# Paired mutations in an antibody Fv designed against a U-box domain

The target was the U-box domain of U-box domain-containing protein 1 from Medicago truncatula.

Target sequence: NIPDEFRCPISLDLMRDPVIVSSGHTYDRISIAEWINSGHHTCPKSGQRLIHTALIPNYALKSLVHQWCYENNVK

Starting Fv, numbered sequentially along each chain: VH: QVQLVQSGAEVKKPGASVKVSCKASGYSFTLFKYEWVRQAPRQGLEWMGEISRNDDDTRLNQKFKDRVTMTRDTSTSTVYMELSSLRSEDTAVYYCARATRLVGADYWGQGTLVTVSS VL: DIVMTQTPLSLSVTPGQPASISCRSSQSLLDSDGDSRLYWYLHKPGQPPQLLIYEVSIRESGVPDRFSGSGSGTDFTLKISRVEAEDVGVYYCMQNTQSPGTFGGGTKVEIK

Backbone model:
């Protein structure tokens, strides 16, 4: 039962590589990168136009997800 | 360029089966779930089911009971929908679509007409 | 199954005038996070359906801002602030909060 804060808003799956976009929302890198590469220029959750396409690692969240996976015997 | 290309139109007799293919290109196939939607003549859209992105699990509309099977082949980036025990009421255009949990179906195939007649 | 009821069944609109389409669900679409998986699609003749709005109110990329969605719970609305000729087609609301996913009956929009 994955905590909601560890779920990617696009896929609802566990975020293994969380990244922050220009709107301030966090997604799994592979999901948001594909969203952008598919011709979308908006934040999926808010609909706001992304002012840049840089994906900034969310190291704090990545650490928390990693710890949760270890504690729950998730690969 | 994101593209979903479906197999061609089919004419079937009642009681037969049909398997429609939907080949994806231009994106990472395994990041999406896939949905099938049909439209019978002069009717609205009807959701048939979906196949999960990760584990090939399906969620199927019980209206079709055990007549529908959805599968995928990641090596060819293709999804399939098979409908068995066809009836005249199954005459419809069948669409595949890629989808995510948040956004729904953002890209659709061109549709495949299946005609069931004696 | 959640029944989605759309009104009106058809609309004939003078170009440049607004249009409003209602969609009502038989059960609340609100999930535990306060989100609703309610979508609006446009099905133009000779084309596959196209996504307009997801999660009640968020426009898909490339959809003009004259389209807006609103609502909550069981009552949802799609508005077109100024109908243009390219907006002709059948509009469907759709929920995927609960299996099976279900569409409304459709609203045909025409230019008069």
């Amino acid at each position: 039962n994955i905590p909601d804060e560890f779920r990617c808003p696009i896929s609802l799956d566990l975020m293994r590589d969380p990244v922050i976009v220009s709107s301030g929302h966090t997604y799994d890198r592979i999901s948001i990168a594909e969203w952008i590469n598919s011709g979308h220029h908006t934040c999926p959750k808010s609909g706001q136009r992304l002012i840049h396409t840089a994906l900034i690692p969310n190291y704090a969240l990545k650490s928390l997800v990693h710890q949760w996976c270890y504690e729950n015997n998730v690969k | 360029q994101v593209q979903l290309v479906q197999s061609g139109a089919e004419v079937k007799k009642p009681g037969a089966s049909v398997k429609v293919s939907c080949k994806a290109s231009g994106y990472s196939f395994t990041l999406f779930k896939y949905e099938w939607v049909r439209q019978a003549p002069r009717q609205g859209l009807e959701w048939m089911g979906e196949i999960s992105r990760n584990d090939d699990d399906t969620r199927l509309n019980q209206k079709f009971k055990d007549r529908v099977t959805m599968t995928r082949d990641t090596s060819t980036s293709t999804v399939y929908m098979e409908l068995s025990s066809l009836r005249s009421e199954d005459t419809a255009v069948y669409y595949c679509a890629r989808a995510t949990r948040l956004v729904g179906a953002d890209y659709w195939g061109q549709g495949t007409l299946v005609t069931v007649s004696s | 199954d959640i029944v989605m009821t759309q009104t009106p069944l058809s609309l004939s609109v003078t170009p440049g005038q607004p249009a409003s389409i209602s969609c009502r669900s038989s059960q609340s679409l609100l999930d535990s996070d306060g989100d609703s998986r309610l979508y609006w699609y446009l099905h133009k003749p000779g084309q596959p359906p196209q996504l307009l709005i997801y999660e009640v109110s968020i426009r898909e990329s490339g959809v003009p801002d004259r389209f807006s969605g609103s609502g909550s719970g069981t009552d949802f609305t799609l508005k077109i602030s100024r109908v243009e000729a390219e907006d002709v087609g059948v509009y469907y609301c759709m929920q995927n909060t609960q299996s099976p996913g279900t569409f409304g009956g459709g609203t045909k929009v025409e230019i008069k």

All structures and binding outcomes described here came from computation, not experiment.

1. The first mutant carried VL Ile58Ser and Ser61His, both in CDR-L2. In the starting design, which served as the reference, Ile58 lay against target Ser46, while Ser61 touched target His40 and hydrogen-bonded to target Thr42. Predicted affinity was far lower, and the mutant was discarded. The model could not place it reliably on the target, so neither mutation could be blamed through its contacts.

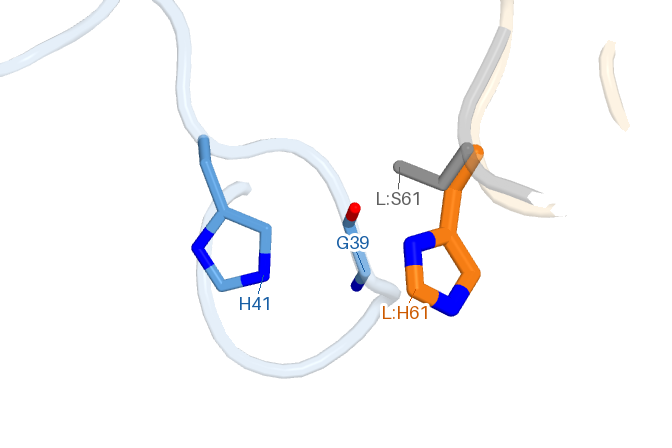
VL Ser61His near target Gly39 and His41, with the old binder laid onto the new pose, the old side chain gray, the new one orange and target residues blue. In every panel, a dashed line is a polar contact in that particular model; a bond that most other predictions lack is treated as absent in the text.

2. VH Thr100Asn and Arg101Lys altered CDR-H3, where the threonine met target Ile10 and the arginine met target Leu12. The mutant ranked slightly lower and was dropped. Both new residues kept those partners, but VH Leu102 lost target Pro9 and Ile10, and VL Glu55 lost its salt bridge to target Lys45. The loop may have been seated less snugly.

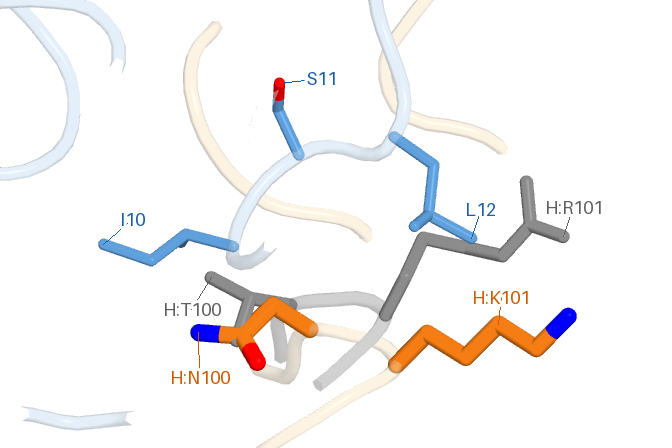
VH Thr100Asn and Arg101Lys beside target Ile10, Ser11 and Leu12.

3. VH Arg101Lys, beside target Leu12, was next paired with VH Arg53His in CDR-H2, where the arginine formed a salt bridge with target Asp13. Predicted affinity was slightly higher, and this mutant became the reference. His53 rested against Asp13 and hydrogen-bonded to it, while Lys101 stayed on Leu12. A compact polar ring apparently served the carboxylate adequately, although the gain could not be assigned to either mutation.

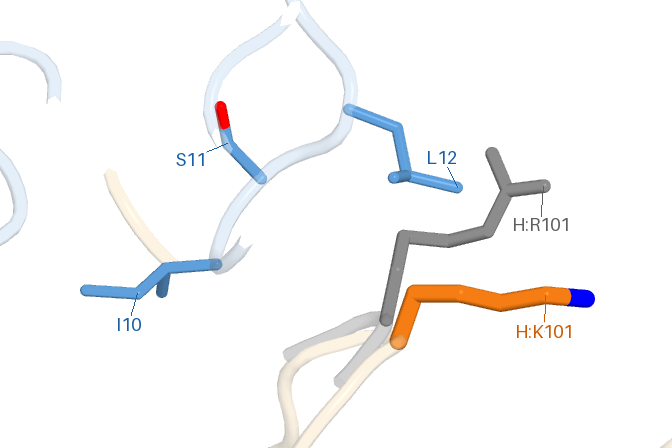
VH Arg101Lys beside target Ile10, Ser11 and Leu12.

4. VH Tyr27His changed a CDR-H1 residue that grazed target Glu34 and Asn37, and VH Thr100Tyr enlarged the residue on target Ile10. The ranking was about level, and the reference stood. Tyr100 touched target Ile10 and Trp35 and hydrogen-bonded to the backbone of target Ser31 and Trp35; His27 remained peripheral. Losses elsewhere may have offset these gains, as VH Ser28 gave up its bond to Glu34 and VH Leu102 left target Pro44.

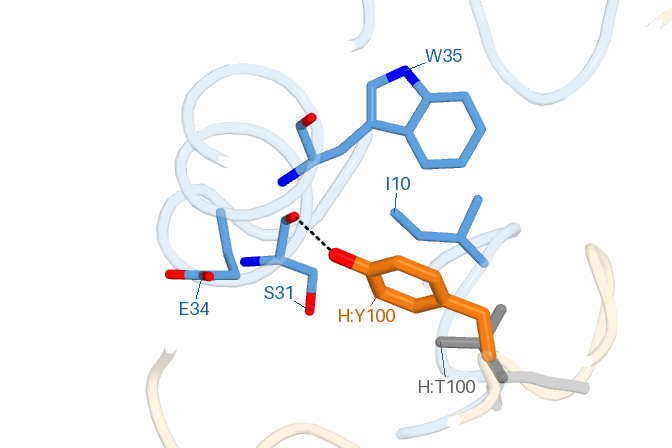
VH Thr100Tyr among target Ile10, Ser31, Glu34 and Trp35.

5. VL Glu60Tyr and Ser61Thr replaced neighbors in CDR-L2. Glu60 hydrogen-bonded to target His40, and Ser61 touched that histidine while bonding to target Thr42. By the model, this mutant was more likely to bind, and it became the reference. Both new residues touched and hydrogen-bonded to His40, and Tyr60 also reached target Trp35. VH Lys101 and Leu102 gained backbone-to-backbone hydrogen bonds with target Ile10, although contacts with target Ser38 thinned. Tyrosine plausibly suited the site by adding aromatic packing while retaining a polar group.

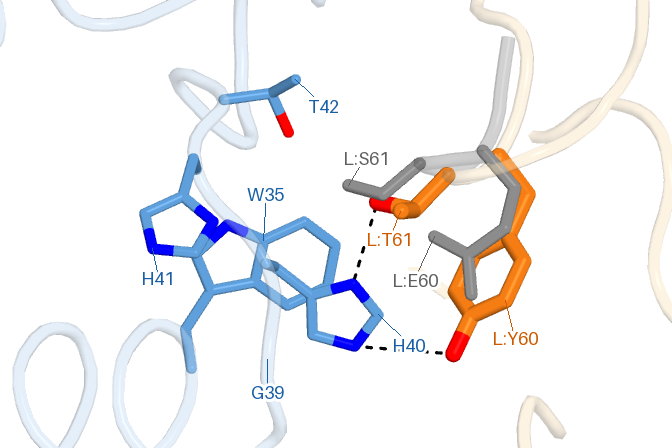
VL Glu60Tyr and Ser61Thr with target Trp35, His40 and Thr42.

6. In CDR-L1, VL Asp35Lys reversed a charge paired with target Lys45, and VL Arg37Lys replaced a residue that brushed target Leu12. Predicted affinity hardly moved, and neither mutation was kept. Lys35 only skimmed Lys45, and Lys37 had no lasting contact. The salt bridge seemed dispensable, or its loss was balanced because VL Asp33 no longer sat near the like charge of target Asp4.

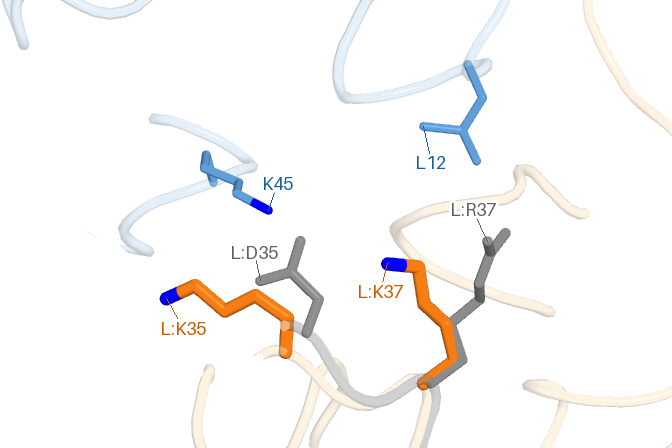
VL Asp35Lys and Arg37Lys with target Leu12 and Lys45.

7. VH Asn54Lys was combined with VL Ile58His. In the reference, Asn54 scarcely reached target Asp13, and Ile58 lay against target Lys45 and Ser46. The mutant ranked about the same and was set aside. Lys54 formed a salt bridge with Asp13, while His58 kept the isoleucine's partners, added target Gly47 and hydrogen-bonded to the Lys45 backbone. VH Arg98, however, lost its bond to target Ser38. The new polar contacts may also have done little more than repay the cost of shedding water.

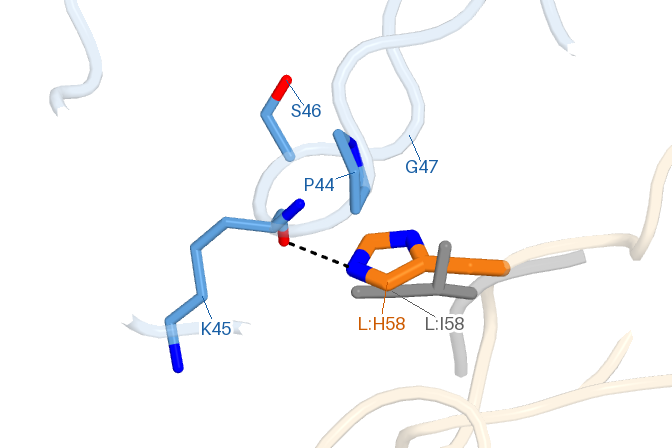
VL Ile58His along target Pro44, Lys45, Ser46 and Gly47.

8. VH Thr100Leu and Lys101Met made CDR-H3 more hydrophobic. Thr100 touched target Ile10, while Lys101 bonded to the Ile10 backbone and lay along target Ser11 and Leu12. The pair was expected to hurt binding and was not retained. Those contacts all survived, and Leu100 added target Trp35. VH Arg98 lost its bond to target Ser38, but it had also done so in mutant 7, so the contacts offered no clear explanation.

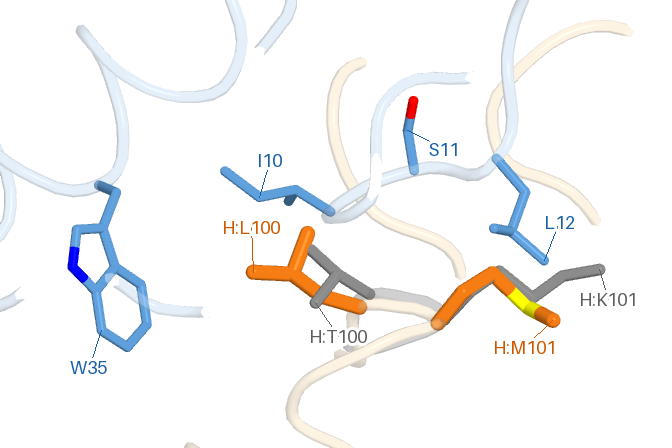
VH Thr100Leu and Lys101Met with target Ile10, Ser11, Leu12 and Trp35.

9. VH Ser28Thr, in CDR-H1, accompanied the reversion VL Thr61Ser. Ser28 made a backbone hydrogen bond with target Glu34, and Thr61 touched and bonded to target His40. Predicted affinity was lower, leaving the reference unchanged. Thr28 added a hydrogen bond to Glu34, and Ser61 kept both kinds of contact with His40. The threonine methyl at VL 61 may have aided the local fit, but no lost contact accounted for the decline.

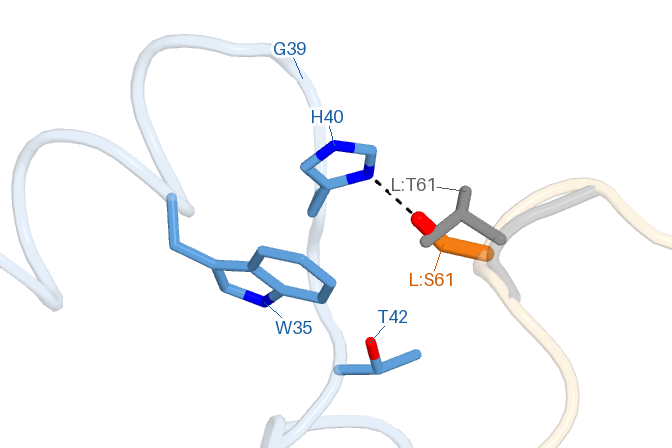
VL Thr61Ser near target Trp35, Gly39, His40 and Thr42.

10. VL Asp35Gln and Glu55Tyr removed both acids that formed salt bridges with target Lys45. The model found this mutant about as likely to bind as the reference, which stayed in place. Neither new residue held a steady contact, but VL Asp33 exchanged its proximity to target Asp4 for a salt bridge with Lys45, and VL Ser32 hydrogen-bonded to Asp4. A nearby acid had apparently stood in for those removed.

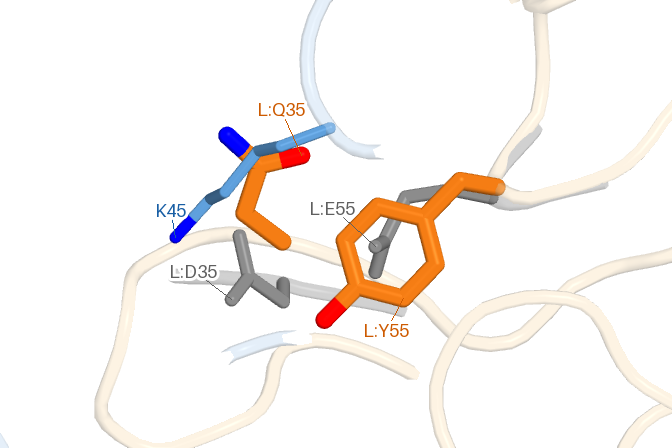
VL Asp35Gln and Glu55Tyr around target Lys45.

11. VH Ser28Thr was paired with VH Lys33Gln, also in CDR-H1. Ser28 had its backbone hydrogen bond with target Glu34, whereas Lys33 had no regular target partner. The mutant ranked higher and became the reference. Thr28 bonded to Glu34 through its side chain, and Gln33 stayed out of steady contact. Because Thr28 had also appeared in the lower-ranked mutant 9, its bond was not a sufficient explanation; removing the lysine's charge may have contributed indirectly.

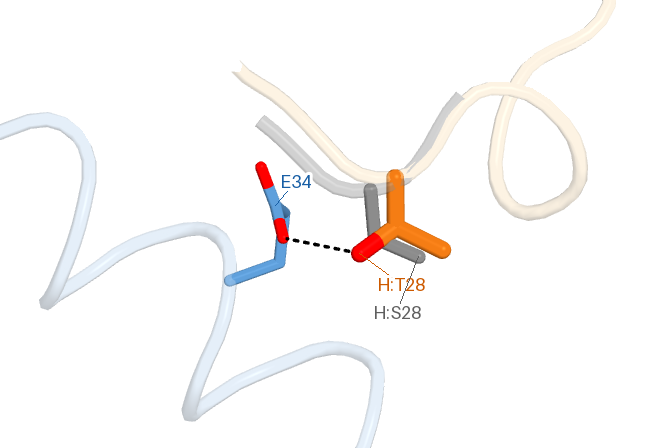
VH Ser28Thr beside target Glu34.

12. VH Thr100Asn was tried with the reversion VH Lys101Arg, at the positions covering target Ile10, Ser11 and Leu12. By the model, binding became less likely, and the mutant was dropped. The new residues preserved those contacts, including the backbone bond to Ile10, leaving the cause unclear. Asn100 had now ranked lower beside both lysine and arginine, which suggested that the branched threonine fitted better.

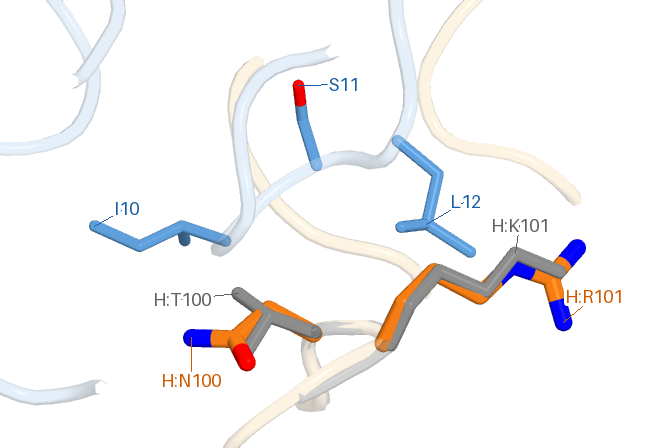
VH Thr100Asn and Lys101Arg beside target Ile10, Ser11 and Leu12.

13. VH Thr100Phe put a ring at the position on target Ile10, and VL Glu55Lys reversed a CDR-L2 charge paired with target Lys45. These mutations were expected to hurt and were not kept. Phe100 touched target Ile10 and Trp35, and Lys55 bonded to the Lys45 backbone. VH His53 gained contacts, but VH Lys101 lost its backbone bond to Ile10 and VH Thr28 its bond to target Glu34. Either a shift of the heavy-chain loops or repulsion between Lys55 and Lys45 could have been responsible.

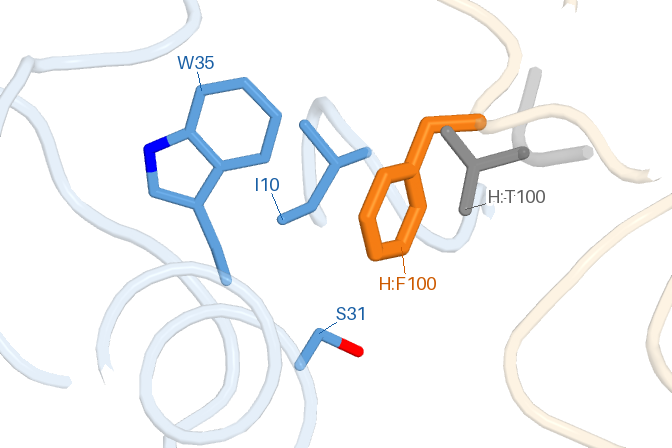
VH Thr100Phe among target Ile10, Ser31 and Trp35.

14. VL Asp33His replaced the acid near target Asp4, and VL Tyr54Glu replaced a framework residue that rested on target Pro44 and hydrogen-bonded to its backbone. The mutant ranked far lower and was discarded. No dependable pose emerged from which to read new contacts. Aromatic rings pack well against proline, so trading one for a carboxylate was a plausible cause, although His33 could not be excluded.

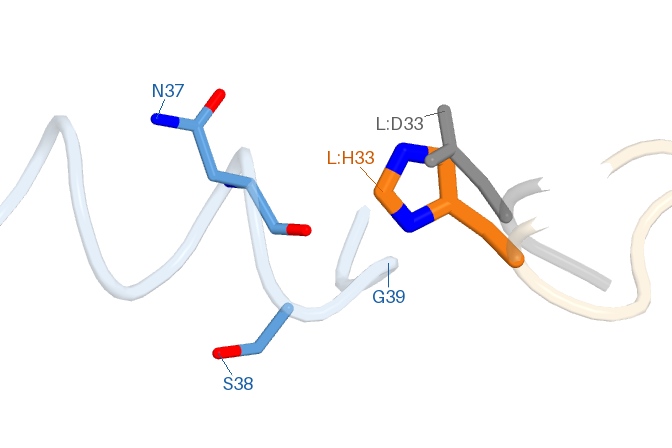
VL Asp33His near target Asn37, Ser38 and Gly39, with the old binder laid onto the new pose.

15. VH Asn54Arg and VL Ile58Met lengthened two side chains. In this reference, Asn54 hydrogen-bonded to target Asp13, and Ile58 touched target Lys45 and Ser46. Predicted affinity was lower, so the reference stood. Arg54 lay near the like charge of target Lys75 instead of pairing with Asp13, Met58 kept only Ser46, and VH Thr28 lost its bond to target Glu34. Repulsion and sparser packing may both have counted.

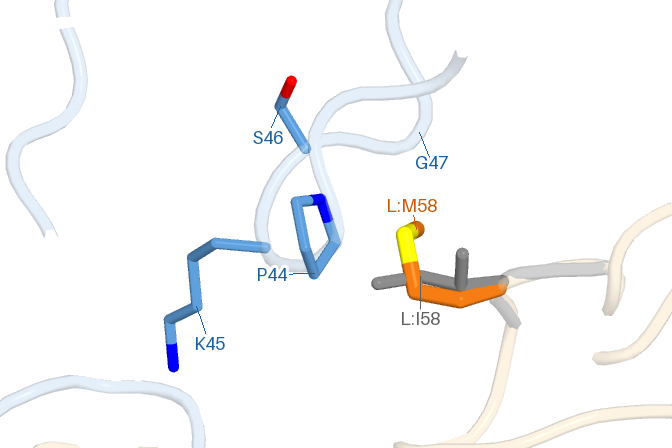
VL Ile58Met along target Pro44, Lys45, Ser46 and Gly47.

16. VH Leu31Ile and Leu102Tyr altered CDR-H1 and CDR-H3. Leu31 lay against target Ile30 and Glu34, while Leu102 nestled among target Pro9, Ile10, Pro44 and Lys45 and bonded to the Ile10 backbone. The model rated this mutant far less likely to bind, and it was rejected. Ile31 traded Ile30 for target Ser31, Tyr102 kept only Pro9 and Lys45, and the backbone bonds from CDR-H3 to Ile10 disappeared. Tyrosine was probably too bulky for the site, though its effect was not isolated.

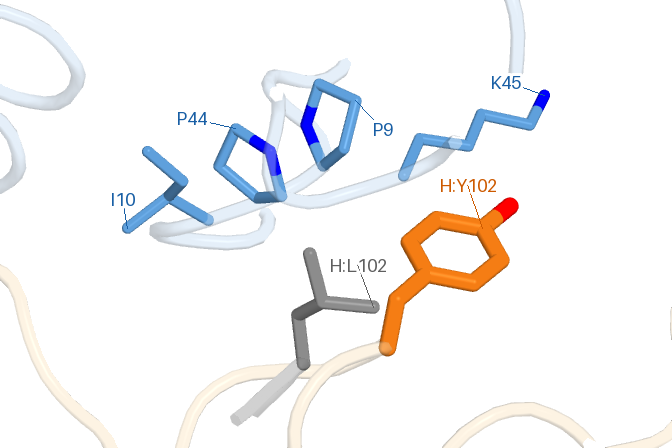
VH Leu102Tyr among target Pro9, Ile10, Pro44 and Lys45.

17. VH Asn54His changed a hydrogen-bond partner of target Asp13, and VL Tyr54Ile changed the ring that touched and bonded to target Pro44. The mutant ranked lower and was not adopted. VH His54 merely brushed Asp13, VL Ile54 made no lasting contact, and VL Ile58 lost target Ser46. Hydrophobicity alone apparently did not replace the tyrosine's reach and hydroxyl, although the lost bond to Asp13 may also have mattered.

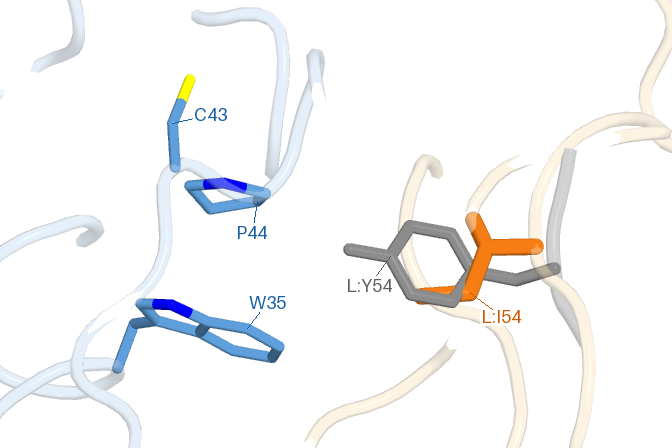
VL Tyr54Ile near target Trp35, Cys43 and Pro44.

The best design overall was mutant 11, whose predicted affinity was far higher than that of the start and whose interface was modelled with confidence. It carried VH Ser28Thr, Lys33Gln, Arg53His and Arg101Lys, with VL Glu60Tyr and Ser61Thr.

Final Fv: VH: QVQLVQSGAEVKKPGASVKVSCKASGYTFTLFQYEWVRQAPRQGLEWMGEISHNDDDTRLNQKFKDRVTMTRDTSTSTVYMELSSLRSEDTAVYYCARATKLVGADYWGQGTLVTVSS VL: DIVMTQTPLSLSVTPGQPASISCRSSQSLLDSDGDSRLYWYLHKPGQPPQLLIYEVSIRYTGVPDRFSGSGSGTDFTLKISRVEAEDVGVYYCMQNTQSPGTFGGGTKVEIK

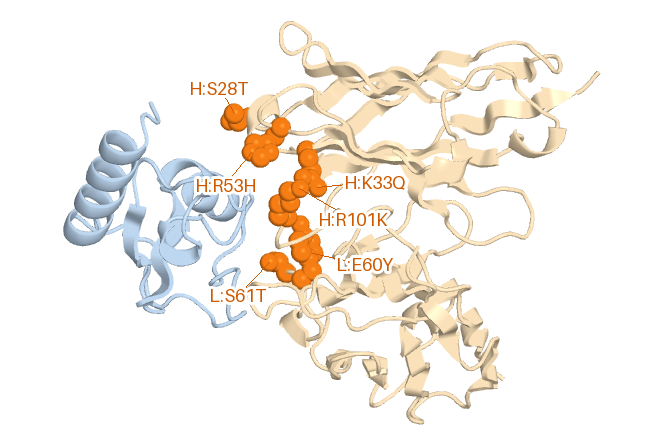
The whole final complex, with the target pale blue, the binder pale orange and side chains that differ from the start as orange spheres.

Because mutations always came in pairs, the preferences of single positions remained inferences. The predictions favored a CDR-H3 with modest side chains against the target's hydrophobic surface: VH Thr100 on target Ile10, VH Leu102 among target Pro9, Ile10, Pro44 and Lys45, and VH Val103 on target Trp35, with the backbones of VH Lys101 and Leu102 bonded to Ile10. They also favored tyrosine at VL 54 against target Pro44, tyrosine at VL 60 against target Trp35 and His40, and threonine at VL 61 beside that histidine.

Around this core, the preferred design used compact hydrogen-bonding residues on the target's acids, with VH Thr28 at Glu34 and VH His53 and Asn54 at Asp13. It had a neutral glutamine at VH 33 and aliphatic packing from VH Leu31 and VL Ile58. Individual salt bridges to target Lys45 appeared replaceable in some combinations that left another acid nearby.

The predictions argued most strongly against mutants with a bulky ring at VH 102, an acid in place of VL Tyr54, or serine at VL 58 together with histidine at VL 61. Mutants with arginine at VH 54, isoleucine at VL 54 or lysine at VL 55 also ranked lower. No mutant that replaced VH Thr100 ranked higher, even when the larger side chain touched more of the target.